# Editing a minibinder against Hfq

The target was the RNA-binding protein Hfq from Granulibacter bethesdensis.

Target sequence: MASEKSQNVQDVFLNHVRKSKTPVTVFLVNGVKLQGIITWFDNFSVLLRRDGHTQLVYKHAISTVMPGAPIQLFDATKPEGDLGRDTAAYSDE

Starting binder: SSEEDQAEIEELGIEAGRLLREYQRLSGKMSPEQRAEFEHLHELQWIAVATTPDKKVLISNLKKIRDRARELIREIKANQ

The predicted pose of the binder on its target:
């Protein structure tokens, strides 16, 4: 199974936005911003689709990825105010 | 103010990119512990961006990450 403590938040995030087709803005280390839909990723790279193009972006060139709308990383929907958002946790409770 | 918060998040993202690039340039000059800590800060940045819907909370978290990353880079540069 996966390595101990090797859960990768980046992979969890990328998989969520890929599955949901959530628009993202990718900030590159050189200051460039790319907007699109993440359609694929692996350990080293991300494919970003926009305007009929597919662009390969290496993960080491990515500073941050900002979703266009808040997302849930834990596949839970819970209409809670501050508590549901303060731990980066699920909103099941 | 939501426009102001969005602009600040963007500036923090650009600064994070500058720090990451500088870190990459300094990789031959840092200890394994320093590298591991910077990589942890980078992961915390992704967590914050992915899971923090409140822009003011996100800005606060990103600033904390920025400040720690700047300290590490300063330490690495001081050892040259």
């Amino acid at each position: 199974m996966a390595s101990e403590k090797s859960q990768n938040v980046q992979d969890v995030f990328l998989n969520h936005v890929r599955k949901s087709k959530t628009p993202v803005t990718v900030f590159l280390v050189n200051g460039v911003k790319l907007q699109g839909i993440i359609t694929w990723f692996d350990n080293f790279s991300v494919l970003l689709r926009r305007d009929g193009h597919t662009q390969l972006v290496y993960k080491h060139a990515i500073s941050t990825v900002m979703p266009g709308a808040p997302i849930q990383l834990f596949d839970a929907t819970k209409p809670e105010g501050d508590l549901g958002r303060d731990t980066a946790a699920y909103s099941d409770e | 103010s939501s426009e102001e918060d969005q602009a600040e998040i963007e500036e923090l993202g650009i600064e994070a990119g500058r720090l990451l690039r500088e870190y990459q340039r300094l990789s031959g000059k840092m200890s394994p512990e320093q590298r591991a800590e910077f990589e942890h800060l980078h992961e915390l940045q992704w967590i914050a961006v992915a899971t923090t819907p409140d822009k003011k909370v996100l800005i606060s978290n990103l600033k904390k990450i920025r400040d720690r990353a700047r300290e590490l880079i300063r330490e690495i540069k001081a050892n040259q």

All structures and outcomes here came from computed predictions, and none was measured.

## Round 1: R21V + Q45K

Binder R21, on helix 1, grazed target V29 and N30. Q45, on helix 2, hydrogen-bonded to the backbone of target S63 and lay against T64. The pair scored below the starting design, which remained the current lead. No reliable pose emerged. Losing glutamine's hydrogen bond may have hurt, but the two edits could not be separated.

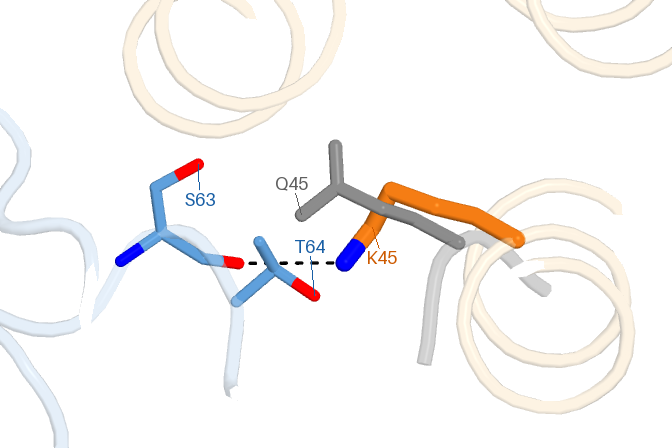
Q45K beside target S63 and T64, with the old side chain gray, the new one orange and target residues blue. These views use one predicted model apiece and draw its polar contacts as dashes; the discussion ignores those that don't recur across predictions.

## Round 2: W46T

On binder helix 2, W46 nestled among target Q10, F13, L14, I62 and V65. Threonine scored below the current lead and was dropped. The binder could not be placed with confidence, probably because so small a side chain could not cover this largely hydrophobic patch.

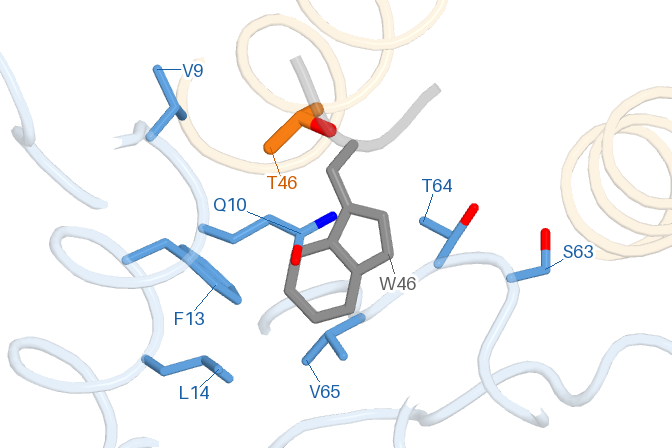
W46T with target Q10, F13, L14 and V65.

## Round 3: G13I + V49L

The backbone of binder G13, on helix 1, hydrogen-bonded to target S63, while V49, on helix 2, touched target M66. Scoring above the starting design, this variant became the current lead.

I13 reached target F27 and M66, and L49 met T64 and M66. The added nonpolar contact plausibly outweighed the loss of binder G17's bond to target S63 and E10's packing against target K33, though neither edit earned sole credit.

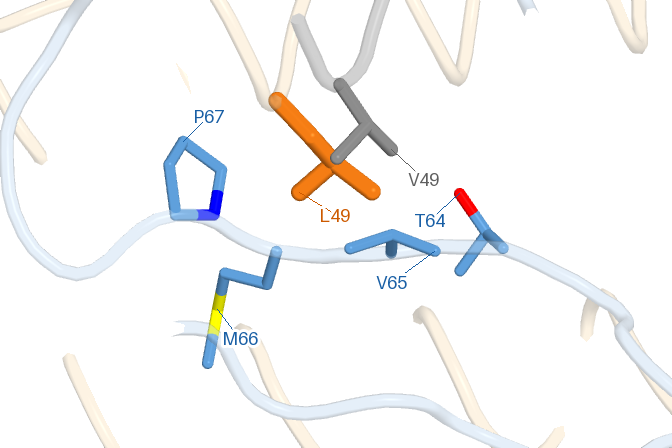
V49L near target T64, V65, M66 and P67.

## Round 4: R21G + L49V

Binder R21 now rested on target V29, and L49 on target T64 and M66. The combination scored far above the current lead, and both edits were carried forward.

G21 made no lasting target contact, and the restored valine kept leucine's partners. Binder E10 gained contact with target M66, and Q45 a hydrogen bond to target T64. Trimming bulk may have let the helices settle better, but either edit could have been responsible.

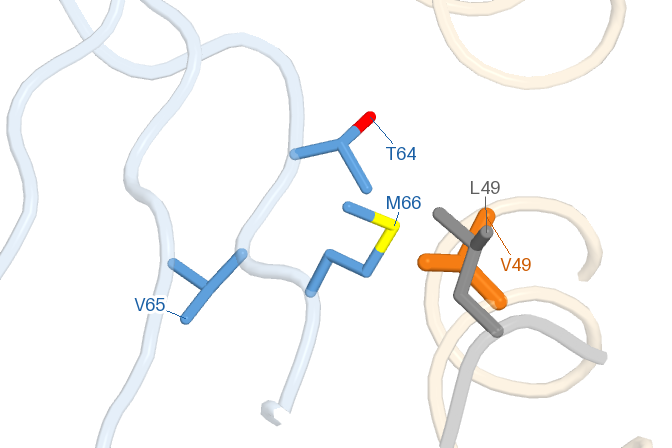
L49V facing target T64, V65 and M66.

## Round 5: L20Q + E43Q

Binder L20, on helix 1, contacted target V29 and S63, while E43, on helix 2, touched target V9. The result scored about level with the current lead, which stayed in place.

Both glutamines kept their valine contacts, and Q20 hydrogen-bonded to the backbone of target I62. Binder E37 and H42 also bonded to target Y90 and Q10, respectively. Such polar contacts may only have repaid the cost of shedding water.

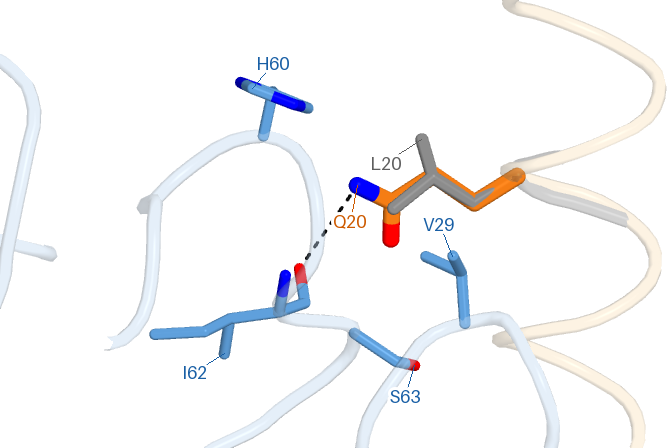
L20Q near target V29, I62 and S63, with the old binder laid onto the new pose.

## Round 6: G17Y + W46H

Binder G17, on helix 1, only brushed target V29 and S63. W46 contacted target Q10, F13, I62, T64 and V65 and hydrogen-bonded to the S63 backbone. This pair scored far below the current lead and was discarded.

The pose moved: Y17 lay against target V29 and S63, binder L20 lost V29, and H46 retained only T64. The smaller ring probably left tryptophan's patch uncovered, while tyrosine may have crowded a close approach.

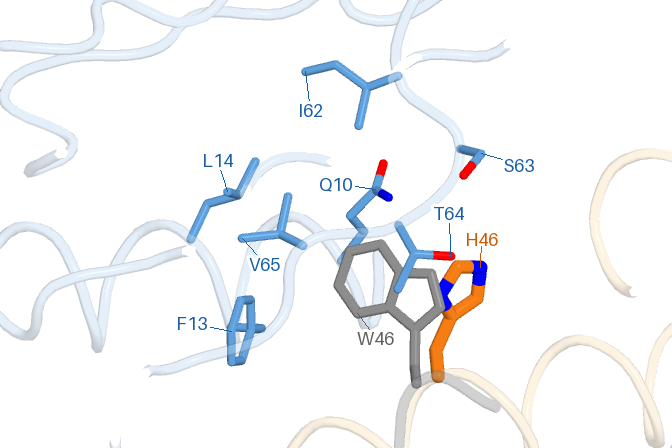
W46H among target Q10, F13, I62, T64 and V65.

## Round 7: I13L

Binder I13 leaned on target F27. Leucine scored much the same as the current lead and was not adopted. It kept F27 and added T64, and helix 2 gained contacts with target A88 and Y90, but binder E10 lost target M66. The two equally sized hydrophobic residues seemed to serve equally well.

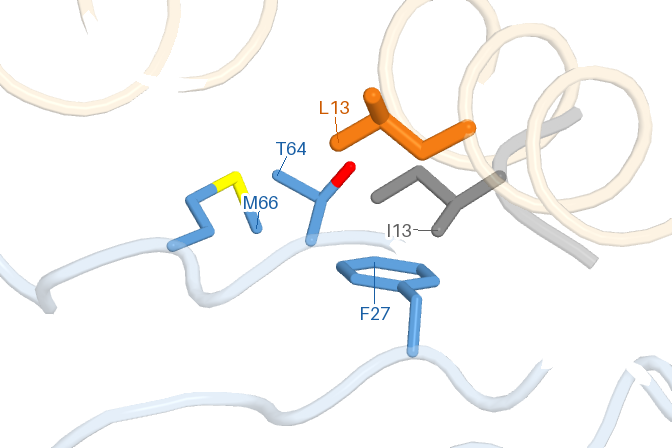
I13L beside target F27, T64 and M66.

## Round 8: E43Q

Binder E43, which touched target V9, was now edited alone. The variant scored on a par with the current lead and was set aside. Q43 hydrogen-bonded to target Q10 instead, and binder E39 reached target M1. The negative charge at position 43 appeared dispensable.

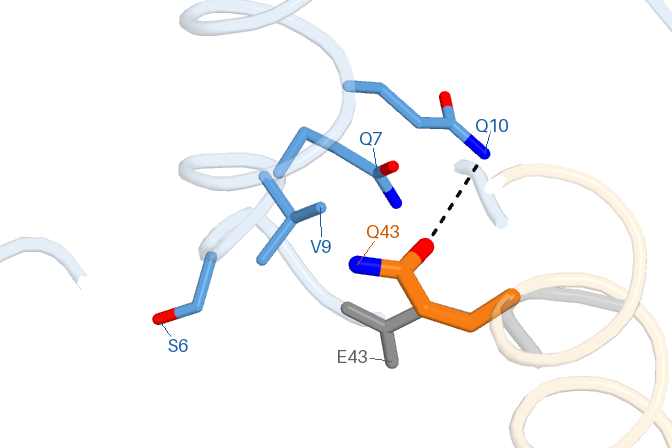
E43Q with target S6, Q7, V9 and Q10.

## Round 9: H42Q

On binder helix 2, H42 hydrogen-bonded to the backbone of target S63. With glutamine, the design scored above the current lead and replaced it. Yet Q42 merely skimmed S63, so the contacts did not explain the gain.

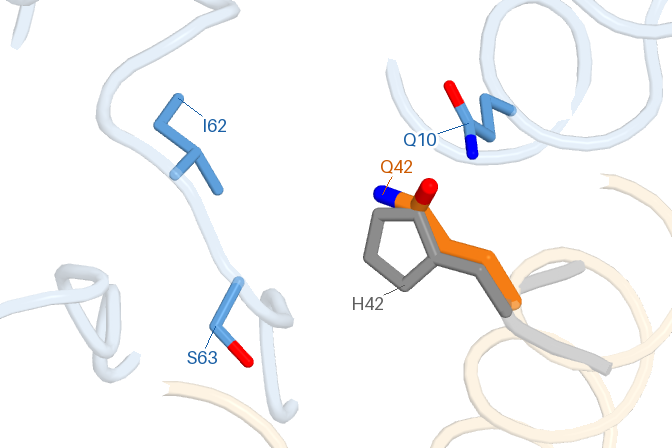
H42Q near target Q10, I62 and S63.

## Round 10: G17A + I47L

Binder G17 made a backbone hydrogen bond to target S63, and I47, on helix 2, touched target V9. Together the edits scored roughly even with the current lead, and neither was kept.

A17 met target V29 instead, L47 added target F74, and binder Q42 bonded to the target's S63 backbone. A methyl group apparently fitted at position 17, but the extra contacts brought no clear benefit.

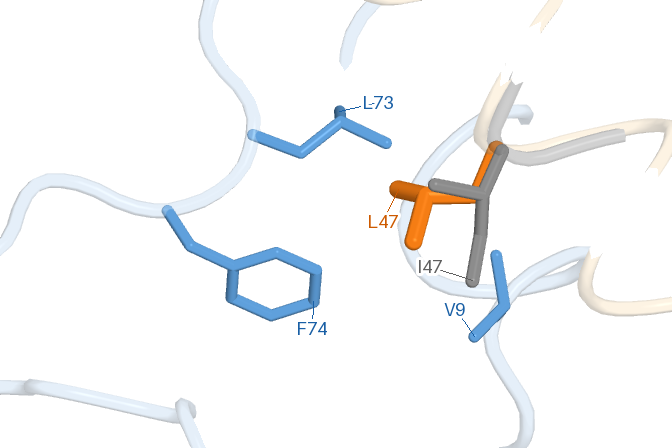
I47L alongside target V9, L73 and F74.

## Round 11: I13L

Binder I13, still against target F27, was changed to leucine with Q42 now present. Again the edit scored about level, leaving the current lead unchanged. L13 spanned target F27, T64 and M66, while binder A50 traded target P67 for L73 and P53 lost target P70. Gains and losses may have cancelled.

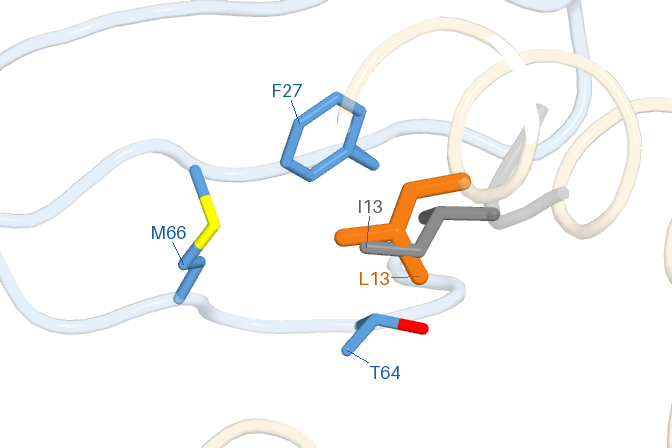
I13L facing target F27, T64 and M66.

## Round 12: I13M + I14Q

Binder I13 and I14, neighbors on helix 1, both touched target F27. Their replacement scored below the current lead and was rejected.

Both new residues still reached F27. M13 added target T64, and Q14 hydrogen-bonded to the backbone of target G31. However, binder E10, W46 and A50 lost target F27, I62 and P67, respectively. Methionine's flexibility or glutamine's polarity may have suited this aromatic patch less well.

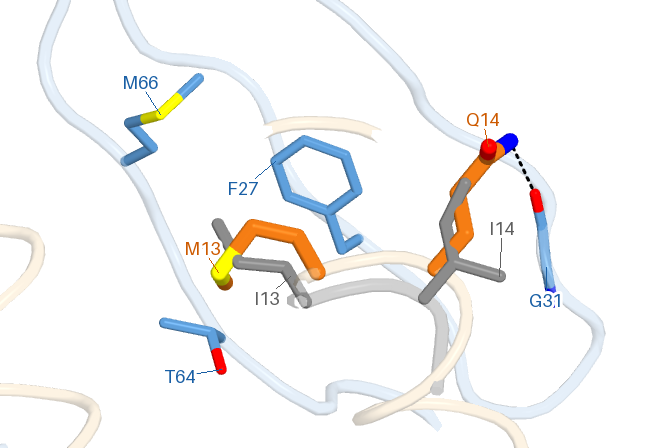
I13M + I14Q with target F27, G31, T64 and M66.

## Round 13: E10F + V49L

Binder E10, on helix 1, formed a salt bridge with target K33 and lay along F27 and M66. V49 contacted target T64 and M66. The variant scored far below the current lead and went no further.

No dependable pose was found. Phenylalanine could not have kept the salt bridge, a plausible cause. Leucine's share was uncertain, since both its arrival and its removal had accompanied earlier gains.

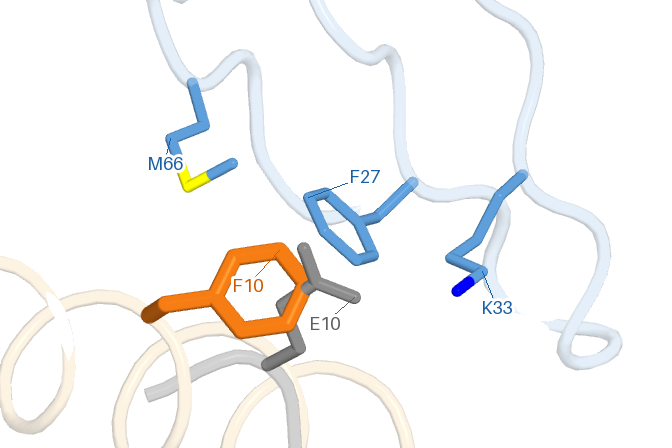
E10F near target F27, K33 and M66.

## Round 14: E43H

Binder E43 sat against target V9. Histidine scored about the same as the current lead and was not retained. It contacted target S6, V9 and Q10 and hydrogen-bonded to the S6 backbone. As with glutamine, the result suggested a position tolerant of different polar side chains.

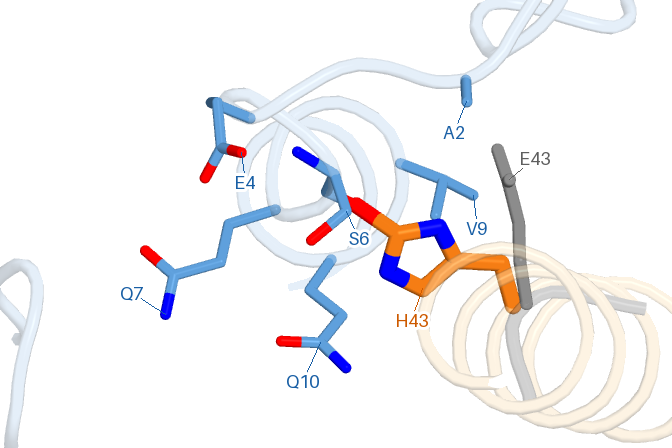
E43H beside target S6, V9 and Q10.

## Round 15: I13L + I76V

Binder I13 touched target F27, whereas I76, on helix 3, had no persistent target contact. This pair scored below the current lead, which stood.

L13 reached target F27, T64 and M66, and V76 stayed off the interface. The pose shifted, separating binder W46 from target F13 and E43 from target V9, and breaking G17's bond to target S63. Since I13L alone had been neutral in this background, I76V was implicated, perhaps through looser packing within the binder.

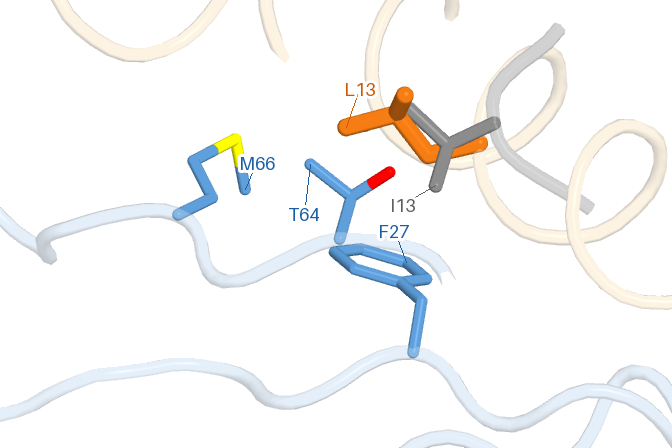
I13L with target F27, T64 and M66.

## Round 16: P53A

Binder P53, in the loop after helix 2, rested against target P70. Alanine scored close to the current lead and was not taken up. It preserved the P70 contact, suggesting that proline's rigid ring was not essential.

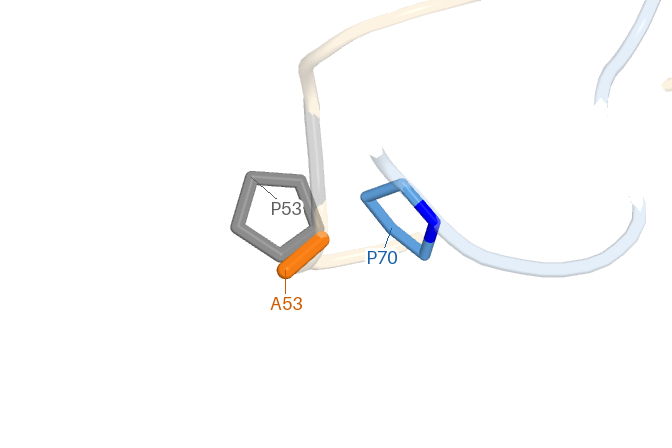
P53A next to target P70.

## The best design and what Hfq wanted

The best design came from round 9 and scored far above the start, with a confidently predicted interface. It carried G13I + R21G + H42Q.

Final binder: SSEEDQAEIEELIIEAGRLLGEYQRLSGKMSPEQRAEFEHLQELQWIAVATTPDKKVLISNLKKIRDRARELIREIKANQ

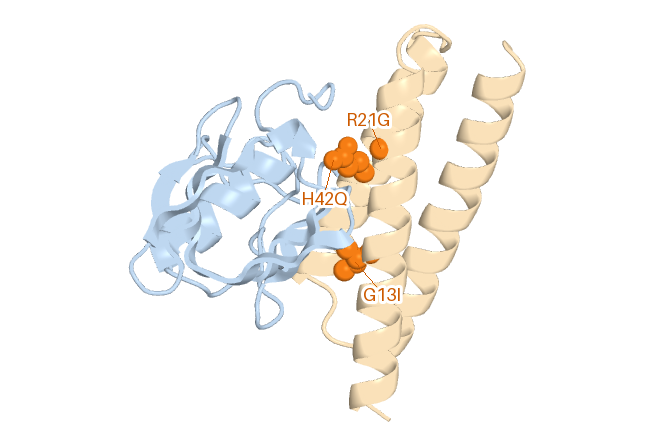
The final complex, with the target pale blue, the binder pale orange and side chains that differ from the start as orange spheres.

On binder helix 2, the predictions favored a large aromatic residue, W46, over target F13, I62 and V65. Around it, compact V49 met target T64 and M66, and Q45 supplied a hydrogen bond to T64. Glutamine was preferred to histidine at 42, while positions 43 and 53 tolerated the substitutions tried.

On helix 1, the predictions favored acidic E10 opposite target K33, branched hydrophobic residues at 13 and 14 against target F27, a small residue at 17 and glycine at 21. These preferences, like those at 45 and 49, rested largely on paired edits.

The predictions argued against shrinking W46 and, less directly, against removing the salt bridge, crowding position 17 or trimming I76. Extra contacts alone were no assurance of stronger predicted binding.